The target was a VRR-NUC domain-containing protein from Clostridia, or possibly a single domain of it.

Target sequence: MKTMNNREEQEQITVFEWARLQEPTYPELWLMYHIPNGGARSKATAARLKAAVVKAGIPDICLPAPHGGYAALYIELKTPEIKALGVQKGRPSKRQKDVIARLRAHGNCAVVCYGAEEAIKTIKGYLNDEISNCCDNFGA

The starting design was a 67-residue minibinder: DEREREEADRYAAMIAYFEDRLAYLGRRGGNEPAIRFAREVRETRGRLDPDAKFVLLQRLRRLVAAA

Structure prediction before any mutation:
Amino acid sequence: MKTMNNREEQEQITVFEWARLQEPTYPELWLMYHIPNGGARSKATAARLKAAVVKAGIPDICLPAPHGGYAALYIELKTPEIKALGVQKGRPSKRQKDVIARLRAHGNCAVVCYGAEEAIKTIKGYLNDEISNCCDNFGA
Amino acid sequence: DEREREEADRYAAMIAYFEDRLAYLGRRGGNEPAIRFAREVRETRGRLDPDAKFVLLQRLRRLVAAA
């Protein structure tokens, strides 16, 4: 289990806290779930998760509701830049980029979001059919 | 629109509370980045949509809990 000092995990928890509060407005948020990944684990726990077919590089968040011609929304959540706190912007790994590309090739909206605010905007845009393309800017 | 004003007042009060808690908890030093962040949140609060406010409040809450 990761500590509460993990900035990426904290942002992810905030997204789900937001989603729970917004279910009356956006009922499909009830379907949104976290795909287990990352964090400090014992070697024994990691081996059991690998045996249970945990997929390396899979995005953190899945909203399995079709919108705008997409089958589902997947979000790889990274830390945002927060200068006052000395927090640097996160970067997706090559494996994460490859999985995102494969998800897109199969008709999903898959993106990288930097922080909970950006993720929330993306989720709202998706649910309102306002996402016209699912291109992300891995370095822009 | 009394409801919107009351919510804005509550948000401002929560930010002030968190800033004061961070200053108190860090009176021997060590909280300067968190205090700077709280001050920045206070100074920009009027320009933020409700979702941005929610996100910033959660960050502040966690900073106070960790202090």

The site on the target had three parts: a helical stretch from Q10 to Q22 that mixed polar and hydrophobic side chains, a nonpolar patch formed by I82, A84 and L85, and a helical surface bearing A116, E117, I120 and K124. The binder's third helix reached all three, while its second helix lay against the nonpolar patch.

Structures and outcomes alike were computed rather than measured, with each effect judged by comparing predicted interfaces. Every candidate was made by editing the current lead, the best binder design so far, and was then compared with it.

## Candidate 1: positions 37 and 62

The first edits were F to L at position 37 and R to Y at position 62. F37, in the second helix, had covered the target's I82, A84 and L85. R62, in the third, had made hydrogen bonds to the target's Q10 backbone and T14, plus a salt bridge to E17.

Predicted binding was weaker, and the starting design was retained. L37 reached only L85 on the target, while Y62 lay against Q10 and hydrogen-bonded to E17. Either the reduced nonpolar coverage or the lost salt bridge could have been responsible.

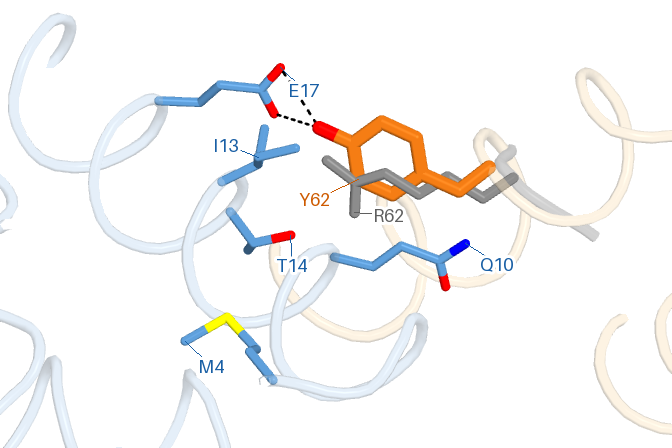
R to Y at position 62 near target Q10, T14 and E17, with the old side chain gray, the new one orange and target residues blue. These views use one predicted model apiece and draw its polar contacts as dashes; the text goes by what most predictions agree on, which may be fewer bonds.

## Candidate 2: positions 37 and 54

F to R at position 37 came with F to M at position 54. F37 had rested on the nonpolar patch, and F54, in the third helix, had nestled among the target's T14, E17, W18 and L21.

The pair was computed to be strongly unfavorable and was dropped. The binder could no longer be placed reliably on the target. Removing two aromatic rings while bringing a charge to a nonpolar surface plausibly cost too much packing.

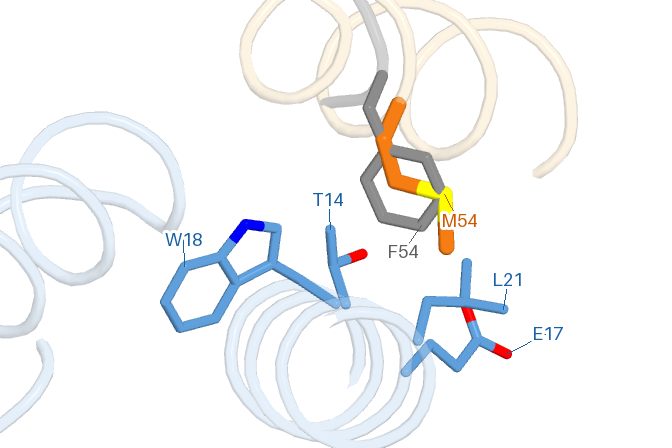
F to M at position 54, with target T14, E17, W18 and L21.

## Candidate 3: position 34

A to E at position 34 replaced a small second-helix residue that had only grazed the target's L85.

Predicted binding was essentially unchanged, so alanine stayed. E34 made the same marginal contact, suggesting that this position was peripheral enough to tolerate a charge.

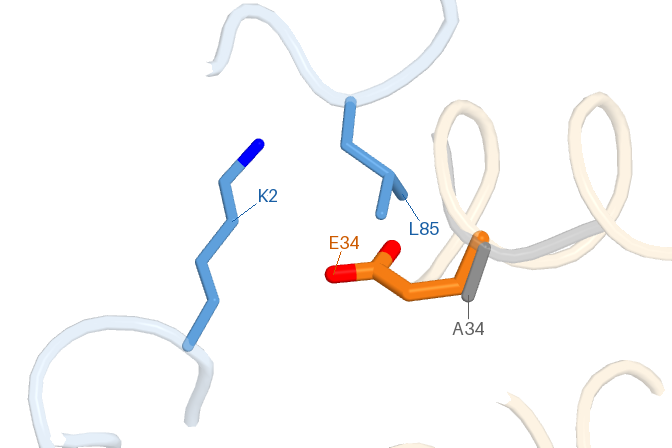
A to E at position 34, with target K2 and L85.

## Candidate 4: positions 36 and 54

This candidate combined R to V at position 36 with F to Y at position 54. R36 had brushed the target's A84, while F54 had contacted T14, E17, W18 and L21.

The combination was computed to be neutral and was not kept. V36 settled against the target's A84, but Y54 lost the packing on E17, and the binder's D51 lost its hydrogen bond and packing with target W18. A gain in one place may have offset losses in another.

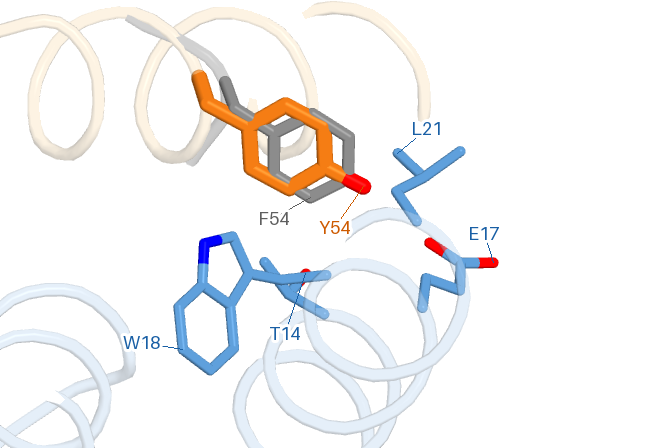
F to Y at position 54, beside target T14, E17, W18 and L21.

## Candidate 5: position 62

The sole edit, R to F at position 62, removed the arginine that had made polar contacts with the target's Q10, T14 and E17.

It was predicted to strengthen binding, and this candidate became the current lead. F62 packed against the target's Q10 and I13. Exposed hydrogen bonds and salt bridges compete with water, so covering nonpolar surface with a ring may have been worth more than the polar network it replaced.

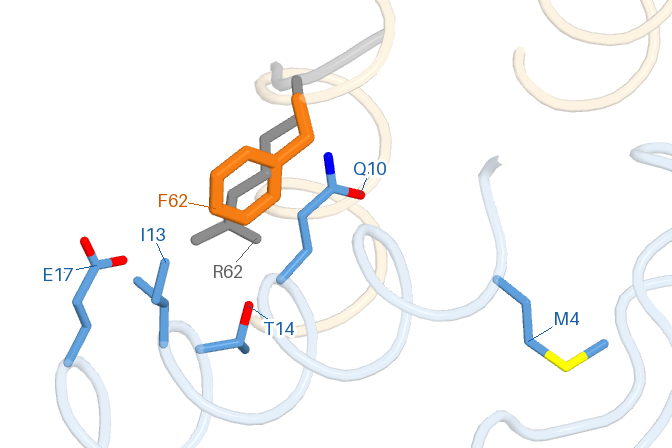
R to F at position 62, with target Q10, I13, T14 and E17.

## Candidate 6: positions 19 and 33

Next came E to V at position 19 and P to S at position 33. E19, in the first helix, had made no consistent target contact, and P33, in the second, had leaned on the target's L85.

Predicted binding was stronger, and both edits joined the current lead. V19 still had no regular partner, and S33 only skimmed the target's A84 and L85. Elsewhere, binder Q58 gained a hydrogen bond to target E17, while target E117 lost both its packing with binder A52 and its repulsive closeness to binder D49. The binder may have settled a little differently, though neither edit could be credited alone.

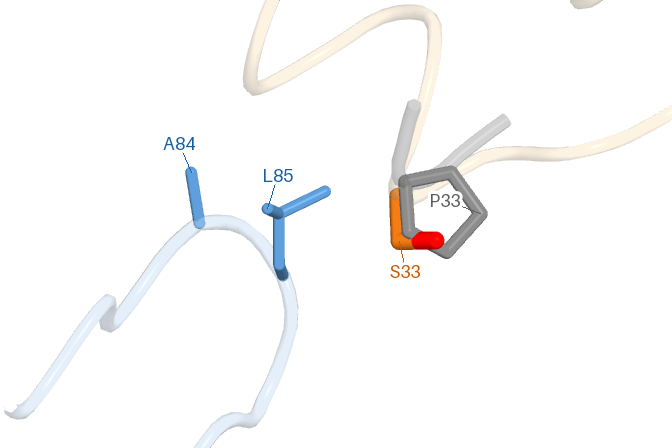
P to S at position 33, with target A84 and L85.

## Candidate 7: positions 3 and 59

R to L at position 3 was paired with R to E at position 59. R3, in the first helix, had no stable target partner. R59, in the third, had formed a salt bridge with the target's E11 and rested on I82.

The edits were predicted to weaken binding and were discarded. L3 remained unengaged. E59 found a salt bridge with the target's R7 but sat near the like-charged E11, and binder Q58 and F62 lost their contacts with target E17 and I13, respectively. The charge reversal was the likelier cause.

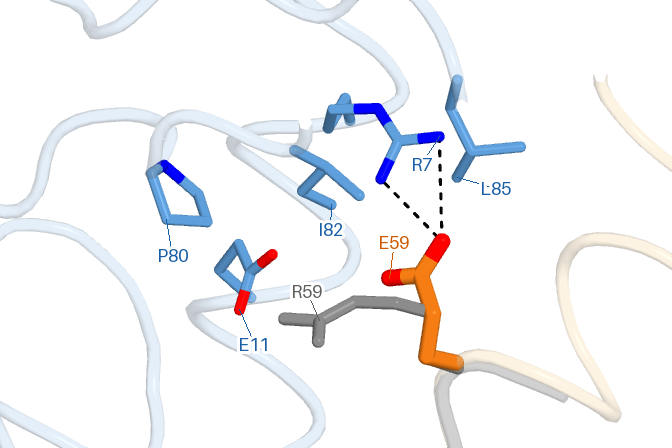
R to E at position 59, with target R7, E11 and I82.

## Candidate 8: position 40

E to D at position 40 shortened an acidic second-helix side chain that had just reached the target's A84.

The edit made no appreciable difference to predicted binding and was not adopted. D40 kept both the charge and the faint contact, which probably explained the indifference.

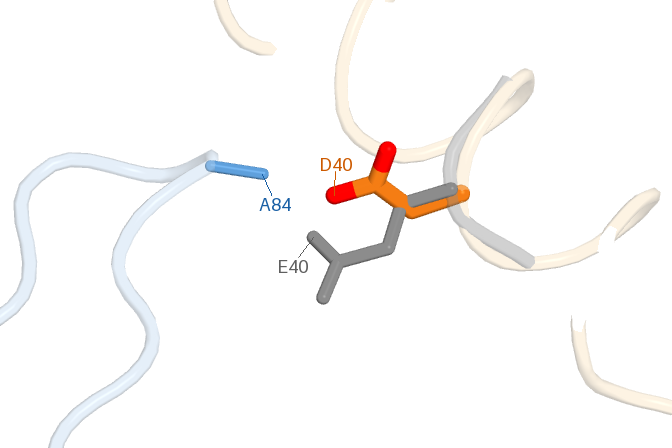
E to D at position 40, beside target A84.

## Candidate 9: positions 37 and 62

Two rings gave way to charges: F to R at position 37 and F to E at position 62. F37 had covered the target's I82, A84 and L85, and F62 its Q10 and I13.

Predicted binding was far weaker, leaving the current lead in place. No dependable bound arrangement emerged. Both candidates carrying R37 had now fared this way, consistent with a charge being unwelcome on the nonpolar patch, although each had also lost a second phenylalanine.

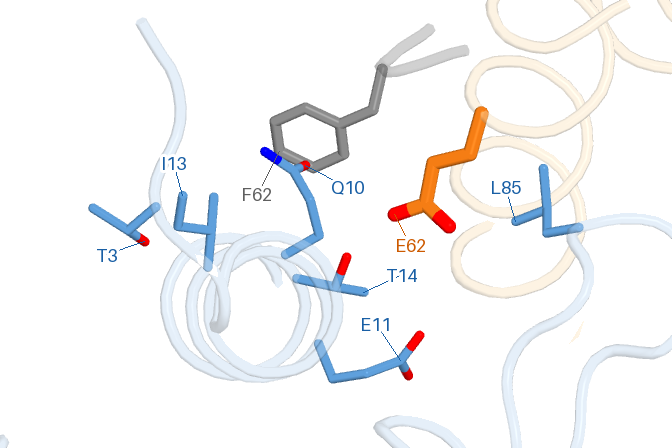
F to E at position 62, with target Q10, E11, I13 and T14.

## Candidate 10: positions 54 and 63

The edits were F to W at position 54 and L to I at position 63, both in the third helix. F54 had sat among the target's T14, E17, W18 and L21, and L63 against its L85.

This pair was computed to be unfavorable and was set aside. W54 traded packing on the target's T14 for a hydrogen bond to its backbone, I63 only grazed target M4 and L85, and binder Q58 lost its bond to E17. The bulkier ring or isoleucine's earlier branching could have disturbed the fit.

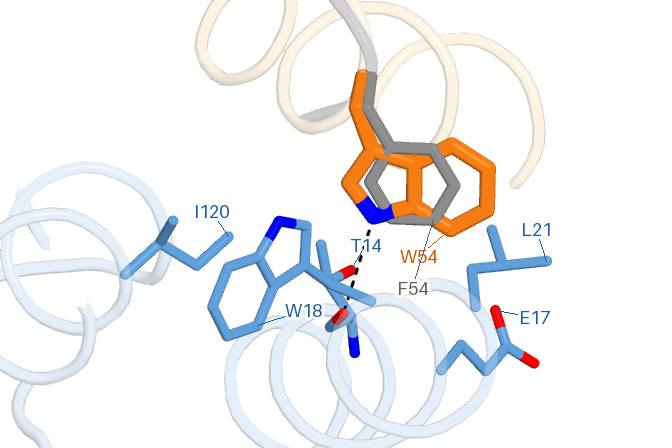
F to W at position 54, with target T14, E17, W18, L21 and I120.

## Candidate 11: positions 37 and 59

F to Y at position 37 accompanied R to Q at position 59. F37 had spanned the nonpolar patch, while R59 had paired with the target's E11 and lain along I82.

Together they were predicted to weaken binding, and neither was kept. Y37 preserved the patch contacts, but Q59 made only glancing ones, and binder Q58 lost its hydrogen bond to target E17. The missing salt bridge seemed the likelier cause, though a cost from tyrosine's hydroxyl remained possible.

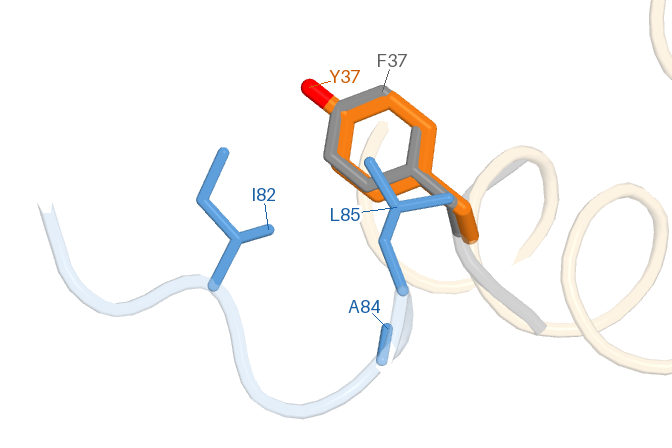
F to Y at position 37, with target I82, A84 and L85.

## Candidate 12: positions 3 and 40

Here R to K at position 3 was combined with E to I at position 40. R3 had lacked any lasting target contact, and E40 had brushed the target's A84.

Predicted binding came out weaker, so the current lead stood. K3 and I40 engaged the target no more than their predecessors had. Binder Q58 lost its hydrogen bond to target E17, but contacts at the edited positions did not explain the result.

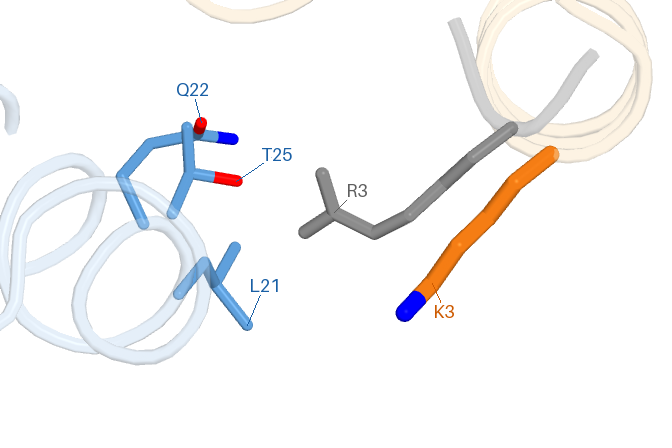
R to K at position 3, with target L21, Q22 and T25.

## Candidate 13: position 54

F to Y at position 54, now on its own, added a hydroxyl to the ring that had contacted the target's T14, E17, W18 and L21.

The edit was computed to be unfavorable and was dropped. Y54 hydrogen-bonded to the backbone of target W18 but stopped packing on E17. Binder D51, V55 and Q58 lost contacts with target W18, T14 and E17, respectively, and binder D49 again approached target E117. Accommodating the hydroxyl apparently unsettled neighboring contacts, a cost that V36 or the different lead may have masked in candidate 4.

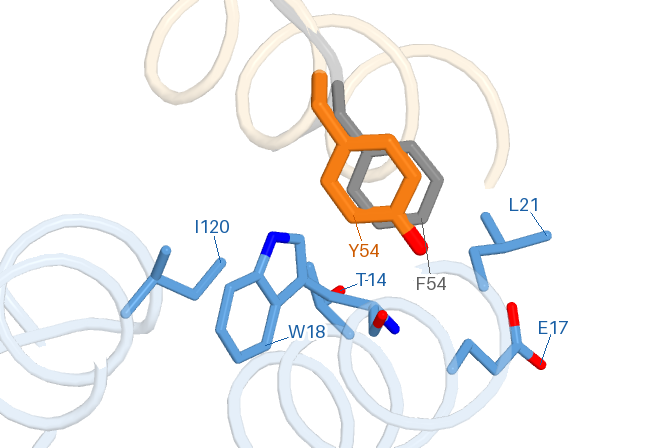
F to Y at position 54, with target T14, E17, W18, L21 and I120.

## Candidate 14: position 54

F to M at position 54 substituted a flexible chain for the ring that had bridged the target's T14, E17, W18 and L21.

Predicted binding was weaker, and phenylalanine was retained. M54 held on to the target's E17 and W18 but not T14 or L21. Hydrophobicity alone seemed insufficient, with the ring's breadth probably needed to cover this surface.

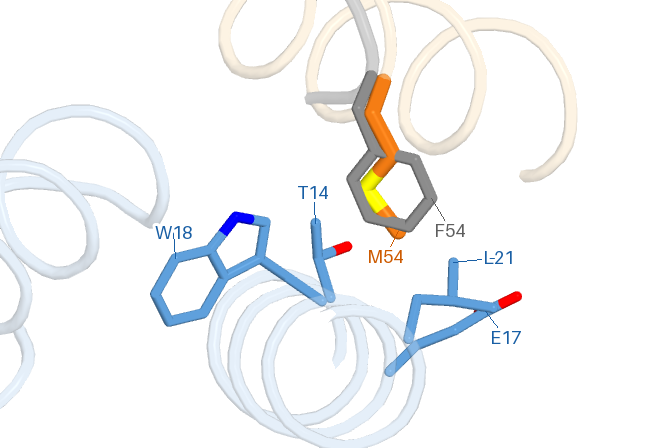
F to M at position 54, among target T14, E17, W18 and L21.

## Candidate 15: positions 3 and 54

R to A at position 3 came with F to P at position 54. R3 had no regular target partner, whereas F54 had packed against the target helix from T14 to L21.

The edits were predicted to weaken binding greatly and were rejected. The binder's placement became uncertain. Proline was the probable cause, since it removed the ring and, lacking a backbone amide hydrogen, could also have distorted the third helix.

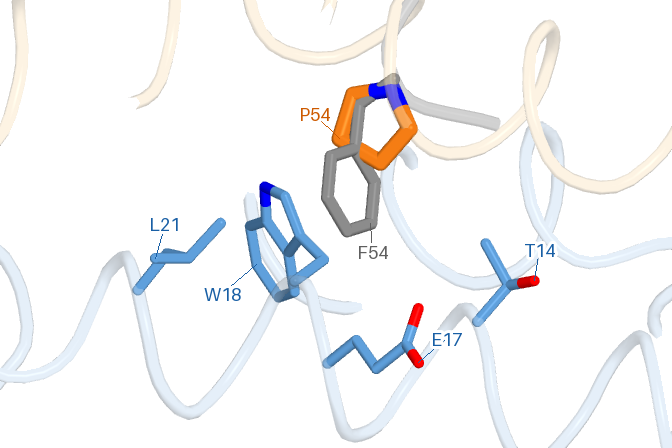
F to P at position 54, with target T14, E17, W18 and L21.

## Candidate 16: positions 51 and 63

This candidate carried D to K at position 51 and L to A at position 63. D51, early in the third helix, had hydrogen-bonded to the target's W18, packed against W18 and I120, and formed a salt bridge with K124. L63 had rested on the target's L85.

The pair was computed to be highly unfavorable and was discarded. No reliable complex was predicted. Lysine may have repelled the target's K124 while alanine gave up nonpolar contact, but their shares could not be separated.

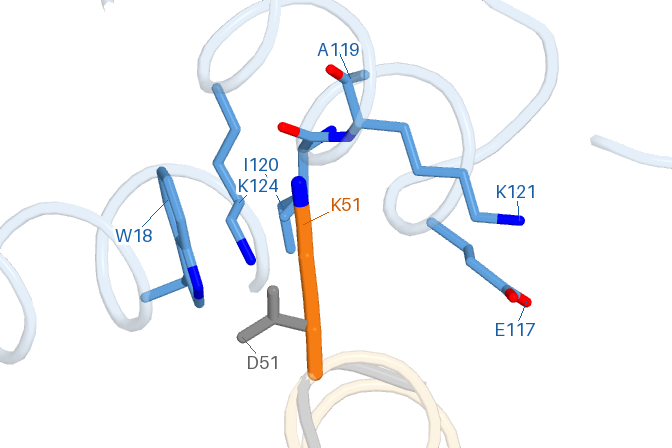
D to K at position 51, overlaid on the earlier design's pose, with target W18, E117, I120 and K124.

## Candidate 17: positions 8 and 50

A to S at position 8, in the first helix, was paired with P to K at position 50, at the start of the third. Neither original residue had consistently touched the target.

The combination was computed to be favorable and became the current lead. S8 remained unengaged, and K50 only brushed the target's Q22. Such sparse contacts neither explained the gain nor showed which edit produced it.

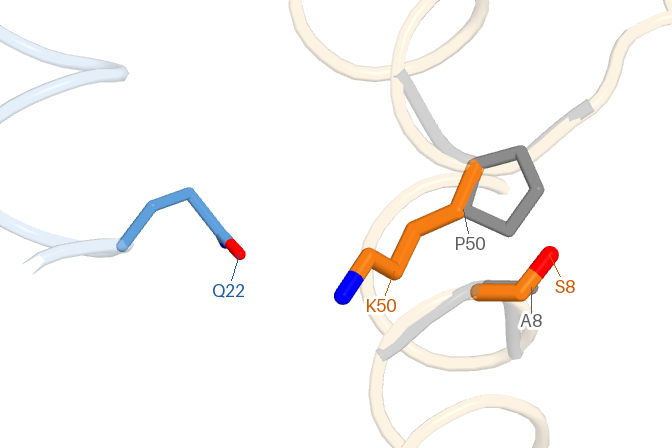
P to K at position 50 and A to S at position 8, with target Q22.

## Candidate 18: position 35

I to V at position 35 trimmed a second-helix residue that had no persistent target contact.

Predicted binding stayed about level, and isoleucine was kept. V35 likewise found no partner, so the missing methyl group probably mattered little to the interface.

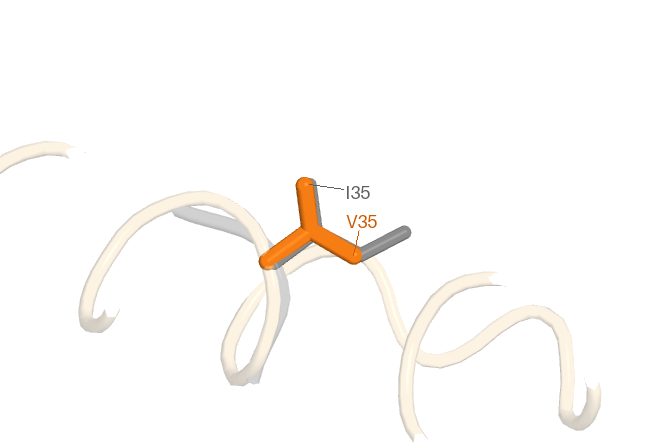
I to V at position 35, with no target residue near enough to draw.

## The resulting design

Candidate 17 was the best overall, with much stronger predicted binding than the start and a confidently modelled interface. It carried A to S at position 8, E to V at position 19, P to S at position 33, P to K at position 50 and R to F at position 62.

Final sequence: DEREREESDRYAAMIAYFVDRLAYLGRRGGNESAIRFAREVRETRGRLDKDAKFVLLQRLRFLVAAA

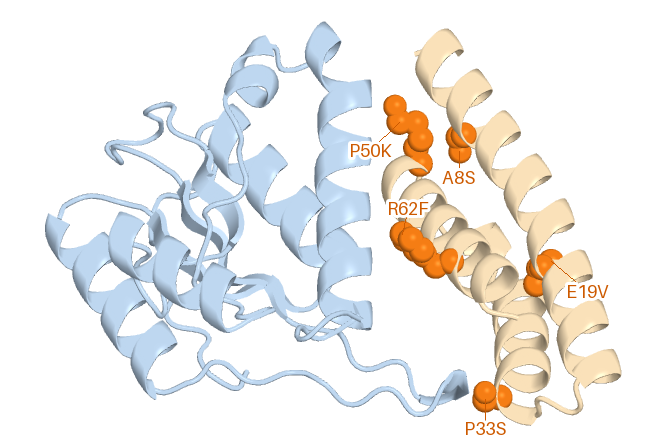
The whole final complex, with the target pale blue, the binder pale orange and side chains that differ from the start as orange spheres.

The predictions favored three binder phenylalanines: F37 on the target's nonpolar patch, F54 among its T14, E17, W18 and L21, and F62 against its Q10 and I13. Single edits supported the choices at 54 and 62, whereas position 37 was only changed in pairs. Paired edits also pointed to aspartate at 51 facing target W18 and K124, arginine at 59 facing target E11, and leucine at 63 on target L85. In the final model, binder S33 and R36 also lay on the patch, while the never-edited V55 packed against target T14, A116 and E117, and binder Q58 hydrogen-bonded to target E17.

The predictions disfavored a hydroxylated ring or a flexible chain at 54, as well as candidates that put tryptophan or proline there, replaced interface rings with charges, or removed the complementary charges at 51 and 59. Overall, they favored plain aromatic rings on this target's nonpolar surfaces, supported by well-matched salt bridges.